Editing an antibody against the biofilm growth-associated repressor

A proline sits in a short loop just past the end of a helix in the bacterial biofilm growth-associated repressor. Its ring, with the alanine and glycine before it, offers a small nonpolar surface among charged neighbors. This was the site faced by the antibody Fv described here.

Target sequence: MIETESAAEMLKAFSHPTRLSILQELLAGPKCVTDLEELLPVRQANLSQHLCVLRNANLVDFAQEGALRCYYLARPRLVGDMLKLLGREEPVIKRSPAQLKADKQRLEKARQRQAGSNSQTQHSPCKSSST

Starting antibody: VH: QVQLQESGPGLVKPSQTLSLSCTVSGGSIDDYGYNWSWIRQYPGKGLEWIGYIVPNVKTRYNPSLKSRITISQHTSENQFSLKLNSVTVADTAVYYCARLSFMESLTSYFDIWGQGTMVTVSS VL: QSVLTQPPSASGSPGQSVTISCTGTSSDVRYFYGVSWYQHHPGKAPKLIISEVSKRPSGVPDRFSGSKSGNTASLTVSGLQAEDEAEYYCSSDISGEIPVFGGGTKLTVL

Computed backbone of the complex, before any changes:
């Protein structure tokens, strides 16, 4: 069971194309700010702001390398697993109204067979759909 | 202790595809902090980096070879592979796989190498 | 063609010291934030001997040392032994992304 509020805050740090690109580059190894500026189509001021967001979320940190800050992943397993999941190809499941009706009828018949064995069972199978 | 071993044919005909595998033992190809690389050495020449795979993320290739290279991860076999298309005699070399480490450093370096496999491109 | 320049050869007598240089072909000092050095004996795999300019991996004799000044890194082999006869390569990267090797130095022990 995840803690939904803390997970949502973590997901906010991932929720930007530039920050996802930064994390992908750092999965290949540490990079100084000038390296990231060459690899990514982003202005230096915006890059600094994104790195700050990632650092405040404890996803990246830096050390000095000569005159430059060089960034590395502070939580490389977390970042790697997240990006692996986001890249996973999975088909979107669709069901027709006829398939849903057939499935509902099968569930009702299964309940009737269970009730015929002199057992009482109550199910609350559906709730109202989203808005 | 992590070890790397190259395997594949030692002789390839011109215009064909060179295919090599690197088997990782004593560790997992999915371990973070490492990228998995191919490097070659021409007869009587120096080392040339071919490319590496960032596990589950992307590949990077030497720009001079990029159009001909495919590096792939085969996690269930704990292997990664090199395919080099349209080979010529100029691709005759010893081919090494190597682990590119950044686990304990702000920069990367090749800390573990395979023994190398000689590939000759000849009719 | 390499962006890291090494002398093609170097030599020394047993017990002496030899220094091999590795120079960036531009003024971009970025090449020297993390220079590594590899020893390559014919017929064997290359072996890491120096990482991060000056760090020695476990099992590498302390007679191997590394340093840098400006855009030049140096490998020093002190107390030369016959087994030190090999090819030596420096390496760094472009933009933290593209590894590059120097052209190599053939060290001969006289």
């Amino acid at each position: 069971m995840i803690e939904t509020e803390s997970a949502a805050e973590m997901l906010k740090a991932f929720s930007h194309p530039t920050r996802l690109s930064i994390l992908q580059e750092l999965l290949a190894g540490p990079k100084c700010v000038t390296d990231l500026e060459e690899l990514l189509p982003v202005r230096q001021a915006n890059l600094s702001q994104h790195l700050c967001v990632l650092r405040n979320a404890n996803l990246v940190d830096f050390a000095q390398e000569g005159a430059l800050r060089c960034y590395y992943l502070a939580r490389p397993r977390l970042v790697g697993d997240m990006l692996k999941l986001l890249g996973r190809e999975e088909p979107v499941i669709k069901r027709s109204p006829a398939q849903l009706k057939a499935d509902k009828q099968r569930l009702e018949k299964a309940r009737q067979r269970q009730a015929g064995s002199n057992s009482q069972t109550q199910h609350s199978p559906c709730k109202s759909s989203s808005t | 202790q992590v070890q790397l071993q190259e395997s594949g044919p030692g002789l390839v005909k011109p215009s064909q595809t060179l295919s090599l595998s690197c088997t990782v033992s004593g560790g997992s190809i999915d371990d973070y902090g490492y990228n998995w690389s191919w490097i070659r050495q021409y007869p009587g020449k120096g080392l040339e980096w071919i490319g590496y795979i960032v596990p589950n993320v992307k590949t990077r290739y030497n720009p001079s070879l990029k159009s001909r290279i495919t590096i792939s991860q085969h996690t269930s076999e704990n292997q990664f592979s090199l395919k080099l298309n349209s080979v010529t005699v100029a691709d005759t070399a010893v081919y090494y796989c190597a682990r590119l480490s950044f686990m304990e450093s702000l920069t990367s370096y090749f800390d573990i190498w395979g023994q190398g496999t000689m590939v000759t491109v000849s009719s | 063609q390499s962006v890291l320049t090494q002398p093609p050869s170097a030599s020394g007598s047993p017990g002496q010291s030899v220094t091999i240089s590795c120079t960036g072909t531009s003024s971009d000092v970025r090449y020297f934030y993390g220079v590594s050095w590899y020893q390559h004996h014919p017929g064997k795999a290359p072996k890491l001997i120096i990482s991060e300019v000056s760090k020695r991996p476990s099992g590498v004799p302390d007679r191997f040392s590394g340093s840098k000044s400006g855009n030049t890194a140096s490998l020093t082999v002190s107390g030369l032994q016959a087994e030190d006869e090999a090819e030596y390569y420096c390496s760094s990267d472009i933009s933290g992304e593209i590894p590059v090797f120097g052209g190599g130095t053939k060290l001969t022990v006289l």

Every structure was computed, and each edit's effect was judged from a prediction of the interface, with nothing measured. Residues are numbered sequentially along each chain, without an antibody numbering scheme. Each mutant was made from the best design so far, called the parent.

In the starting model, heavy-chain F102 lay across target A28, G29 and the proline, P30. Heavy-chain N35 hydrogen-bonded to the backbone of target A28, while heavy-chain K58 and R60 formed salt bridges with target E25.

The first mutant, heavy-chain E104R + light-chain D93R, replaced two acidic residues that had no steady contact with the target. The result was a predicted gain, and it became the parent. Light-chain R93 hydrogen-bonded to the backbone of target P30, and heavy-chain L106 picked up target C70, while heavy-chain R104 stayed free. Arginine's long reach may have helped, though so might the overall shift in charge.

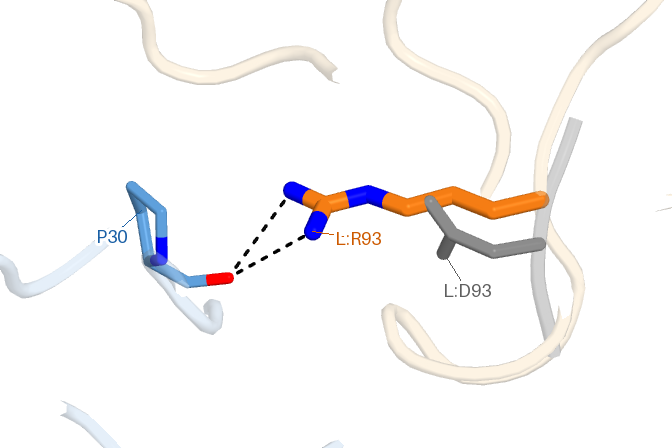
Light-chain D93R beside target P30, with the old side chain gray, the new one orange and the target blue. Here and below, any dashes link polar atoms that lie close in one sampled model; only those that persist from model to model count as bonds in the text.

Heavy-chain F102Y + light-chain R93D added a hydroxyl to the ring covering target A28, G29 and P30, and removed the arginine bonded to P30. A large predicted loss followed. The tyrosine kept the packing and bonded to the backbone of target L27, but the restored aspartate made no steady contact. Either edit could have been costly.

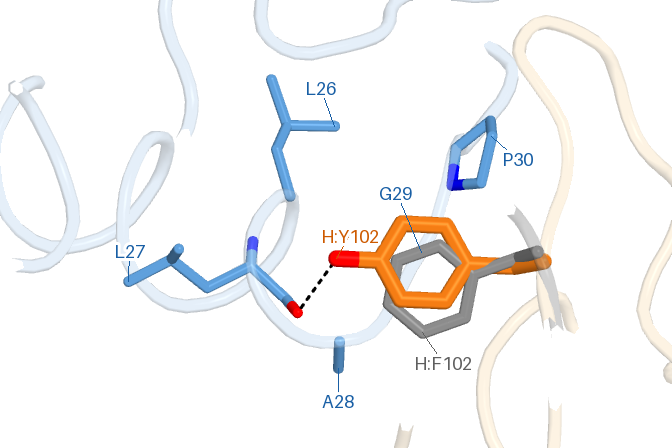
Heavy-chain F102Y with target L26 through P30.

Heavy-chain M103Q changed a CDR-H3 residue with no lasting target partner. The prediction was essentially unchanged, so the parent stayed. Glutamine found no partner either, which probably explains the tolerance, although heavy-chain Y32 shifted its contacts.

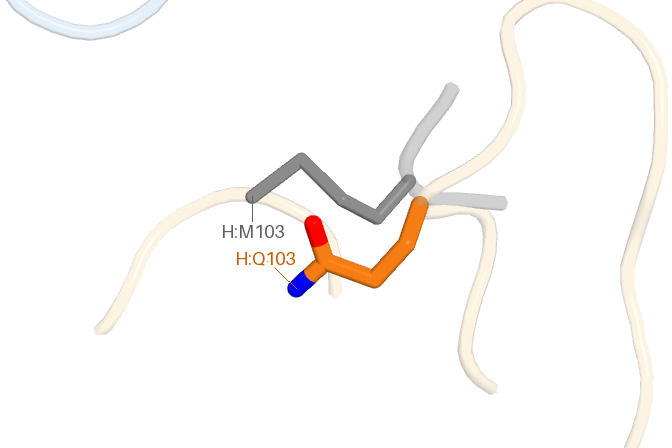
Heavy-chain M103Q, with no target residue near enough to draw.

In heavy-chain N35S + V57N, the old asparagine had bonded to target A28 and the valine had rested against target Q24 and L27. The pair was computed to be unfavorable. Neither replacement held a contact. Serine was probably too short to reach the backbone, and asparagine a poor match for a leucine surface.

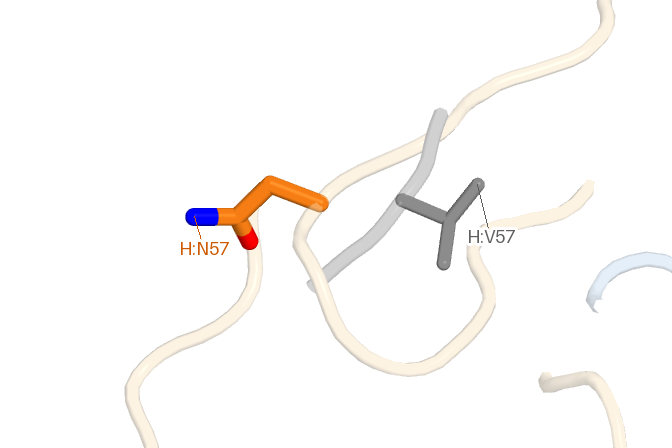
Heavy-chain V57N, with the old binder overlaid on the new pose and no target residue near enough to draw.

Heavy-chain F102Y + S105V altered the ring over the target's proline loop and a serine that only grazed target P30. This was computed to be strongly unfavorable. Tyrosine again bonded to the backbone of target L27, and valine reached target Y72. These added contacts do not explain the loss.

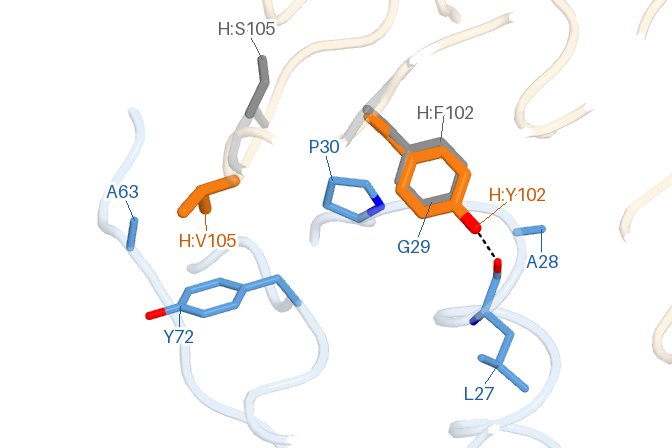
Heavy-chain F102Y + S105V with target L27 through P30, A63 and Y72.

Heavy-chain Y32I + light-chain G96L replaced a tyrosine lying against target L27, L73 and P76, and a glycine skimming target P30, K31 and D35. It brought a predicted loss. Isoleucine only brushed P76. Leucine met target E38 and L39, but neighboring light-chain E97 lost its salt bridge to target K31. Both the missing ring and the added bulk in CDR-L3 were plausible causes.

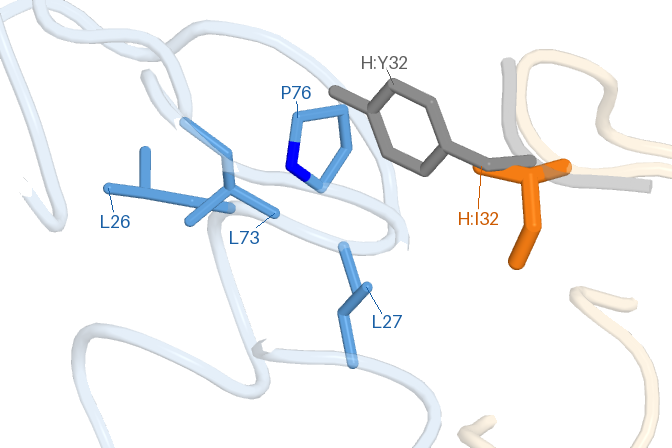
Heavy-chain Y32I with target L26, L27, L73 and P76.

Heavy-chain L106R put a charge where leucine had nestled among target P30, E65 and C70. The edit was computed to be unfavorable. Arginine formed a salt bridge with E65 but gave up the proline and cysteine, suggesting that nonpolar packing was worth more here than a charge pair.

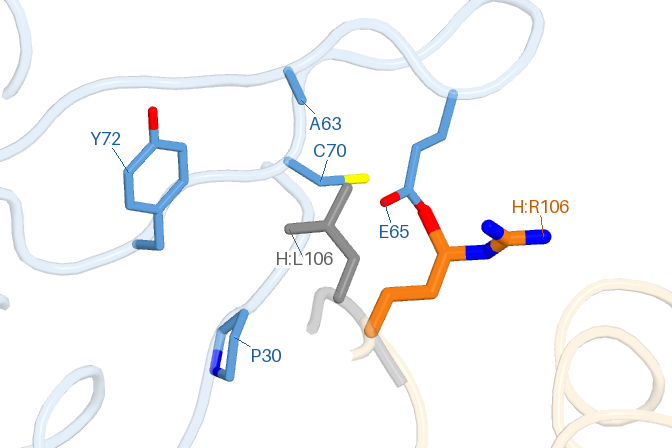
Heavy-chain L106R with target P30, A63, E65, C70 and Y72.

Heavy-chain F102Q + light-chain Y31T exchanged two aromatic residues, the first covering target A28 through P30 and the second just brushing target D35 and E38. The outcome was a predicted loss. Glutamine touched A28 and bonded to its backbone but left G29 and P30, and threonine held no contact. A flexible amide may have been a poor substitute for a flat ring.

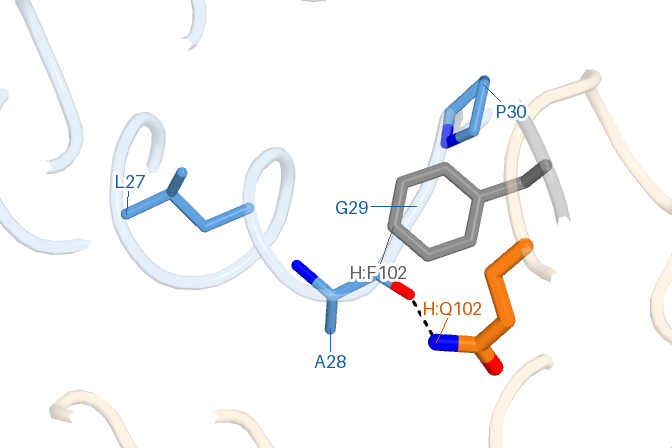
Heavy-chain F102Q with target L27 through P30.

Heavy-chain F102L + S105T changed the same phenylalanine along with the serine at the edge of target P30. This mutant was computed to be unfavorable. Leucine retained only target G29, while threonine reached target Y72. Being nonpolar was perhaps not enough without the ring's breadth.

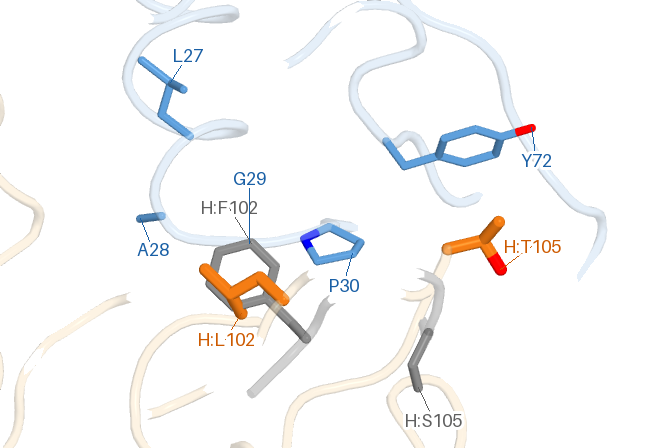
Heavy-chain F102L + S105T with target L27 through P30 and Y72.

Heavy-chain Y32I + V54M replaced the tyrosine spanning target L27, L73 and P76 and a valine resting on target A28. The predicted loss was large. Isoleucine kept only P76, and methionine touched A28 as valine had. The mutant seemed to surrender broad packing and get nothing back from the longer side chain.

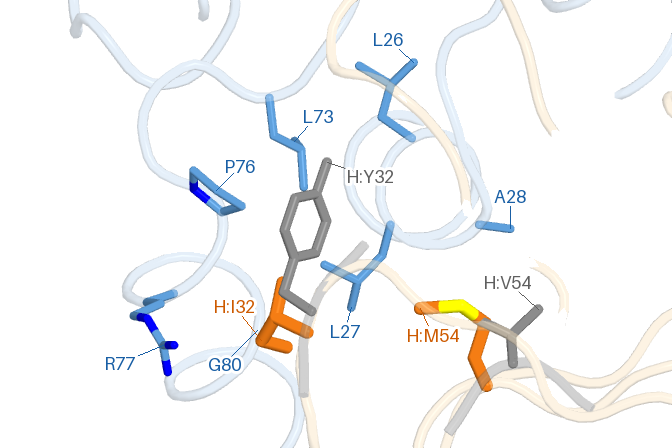
Heavy-chain Y32I + V54M with target L26, L27, A28, L73, P76, R77 and G80.

Heavy-chain F102L + light-chain Y33K edited the ring on the proline loop and a tyrosine set against target C32 and E65. Together they were computed to be strongly unfavorable. Leucine only skimmed target A28 and G29, lysine made no steady contact despite the acidic E65, and heavy-chain N35 lost its hydrogen bond. Removing both rings probably loosened the fit in two places.

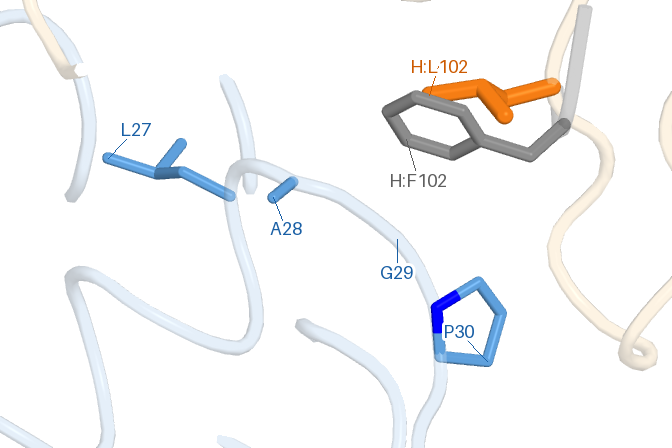
Heavy-chain F102L with target L27 through P30.

In heavy-chain L100D + F102Y, the leucine had no steady target contact, while the phenylalanine covered target A28 through P30. A predicted loss resulted. Aspartate stayed off the target, and tyrosine made its bond to target L27. All three mutants carrying this tyrosine fared worse, hinting that the hydroxyl fitted poorly, though it was never tested alone.

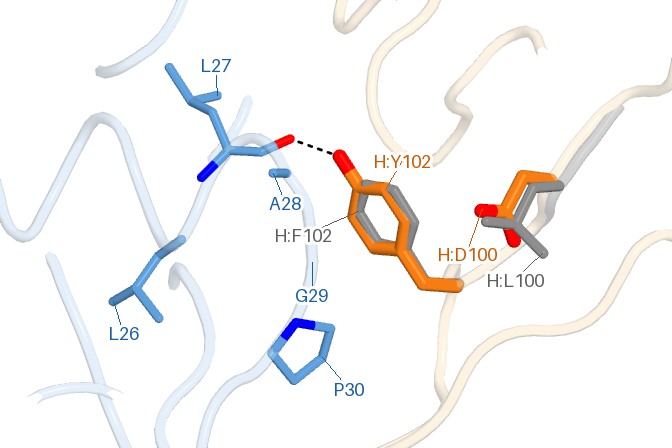
Heavy-chain L100D + F102Y with target L26 through P30.

Heavy-chain S105Y enlarged the serine that grazed target P30. It was computed to be unfavorable. The new ring reached target A63, but heavy-chain Y32 came away from target L27 and L73. Bulk at this position may have nudged the antibody off better contacts elsewhere.

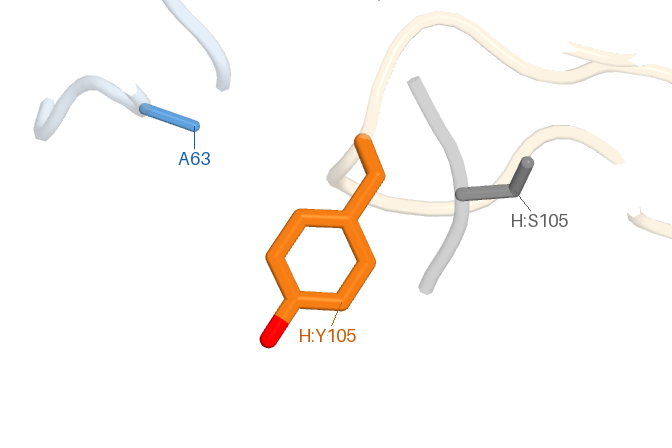
Heavy-chain S105Y beside target A63.

Heavy-chain S105L + light-chain G96L enlarged two small residues that lightly touched target P30, the glycine also bordering target K31 and D35. This gave a predicted loss. The heavy-chain leucine met target P30, A63, C70 and Y72, and the light-chain leucine met target D35 and L39. However, heavy-chain N35 lost its hydrogen bond and heavy-chain D30 its salt bridge to target K84. The new packing apparently came at the expense of the existing fit.

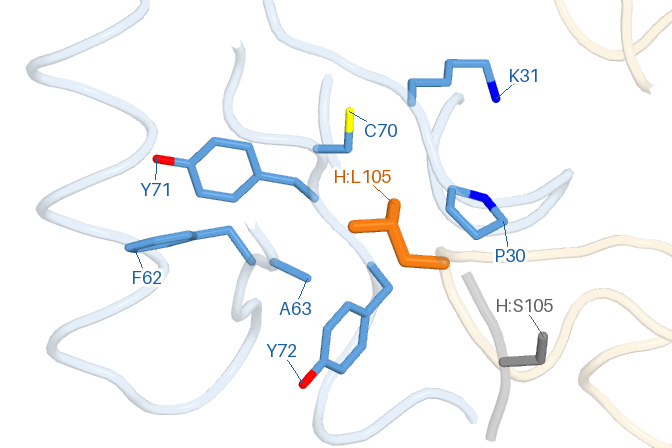
Heavy-chain S105L, with the old binder overlaid on the new pose, among target residues including P30, A63, C70 and Y72.

Heavy-chain P55M replaced a CDR-H2 proline that had no stable contact with the target. The edit was computed to be favorable and was carried forward. Methionine reached target L27 and K84. Nearby, heavy-chain V57 gained target L83 and K84 and heavy-chain Y52 gained target A28, although heavy-chain Y32 let go of target L73. A flexible nonpolar side chain probably filled unused space against the helices, and removing proline may have let the loop settle.

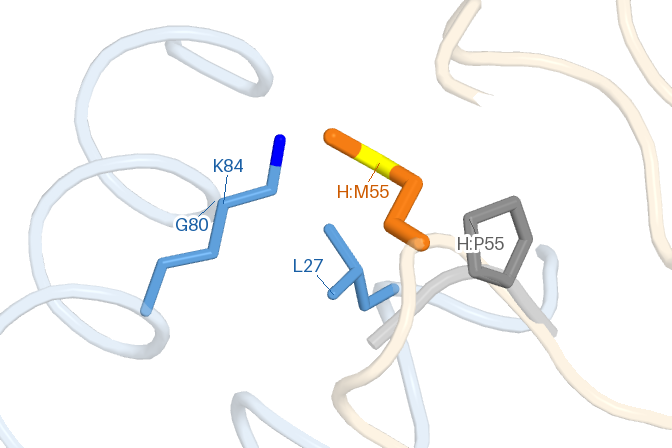
Heavy-chain P55M with target L27, G80 and K84.

Heavy-chain D31E + M103Q changed two residues without steady target partners. The pair produced a predicted gain and was kept. Neither new residue engaged the target, and light-chain R30 lost a salt bridge to target D35, so the contacts offer no explanation. Heavy-chain M103Q had been neutral alone, but in a different parent, which leaves the credit unsettled.

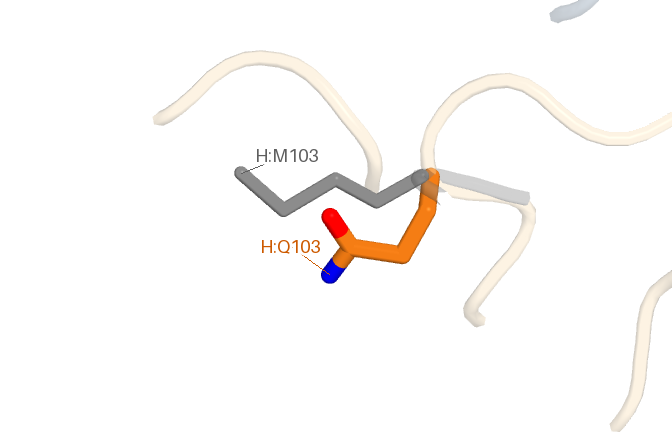
Heavy-chain M103Q, with no target residue close enough to show.

That mutant was the best overall, a large predicted gain over the start, with a confidently modelled interface. It carried heavy-chain D31E + P55M + M103Q + E104R and light-chain D93R.

Final antibody: VH: QVQLQESGPGLVKPSQTLSLSCTVSGGSIDEYGYNWSWIRQYPGKGLEWIGYIVMNVKTRYNPSLKSRITISQHTSENQFSLKLNSVTVADTAVYYCARLSFQRSLTSYFDIWGQGTMVTVSS VL: QSVLTQPPSASGSPGQSVTISCTGTSSDVRYFYGVSWYQHHPGKAPKLIISEVSKRPSGVPDRFSGSKSGNTASLTVSGLQAEDEAEYYCSSRISGEIPVFGGGTKLTVL

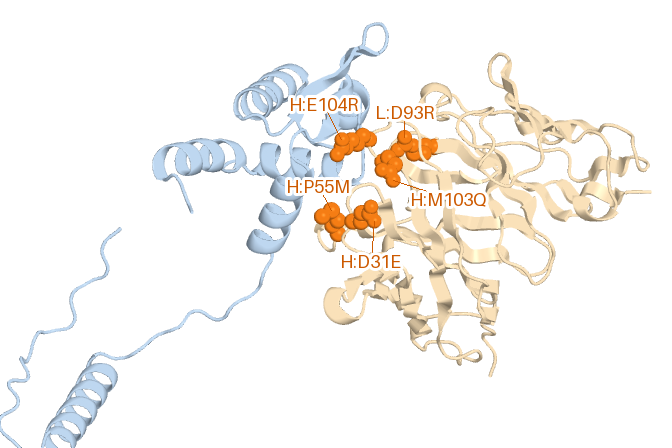
The final complex, with the target pale blue, the antibody pale orange and side chains that differ from the start as orange spheres.

The predictions favored a binder that covered target L27 through P30 with well-fitted, mostly nonpolar side chains. On the heavy chain, that meant phenylalanine at 102 over the proline loop, leucine at 106 against target P30 and C70, tyrosine at 32 against target L27 and P76, and methionine at 55 with valines at 54 and 57 along the helices. Single edits supported the choices at 55 and 106, while the others rested on paired edits.

Around this core, the favored design kept heavy-chain N35 bonded to the backbone of target A28 and matched opposite charges: heavy-chain K58 and R60 with target E25, heavy-chain D30 with target K84, and light-chain R30 with target E38. Arginines at heavy-chain 104 and light-chain 93 were preferred as a pair over acids, though neither held a steady contact in the final model. The predictions argued against replacing the contacting aromatic rings, enlarging heavy-chain S105 or, less certainly, light-chain G96, and trading nonpolar packing for an extra hydrogen bond or salt bridge.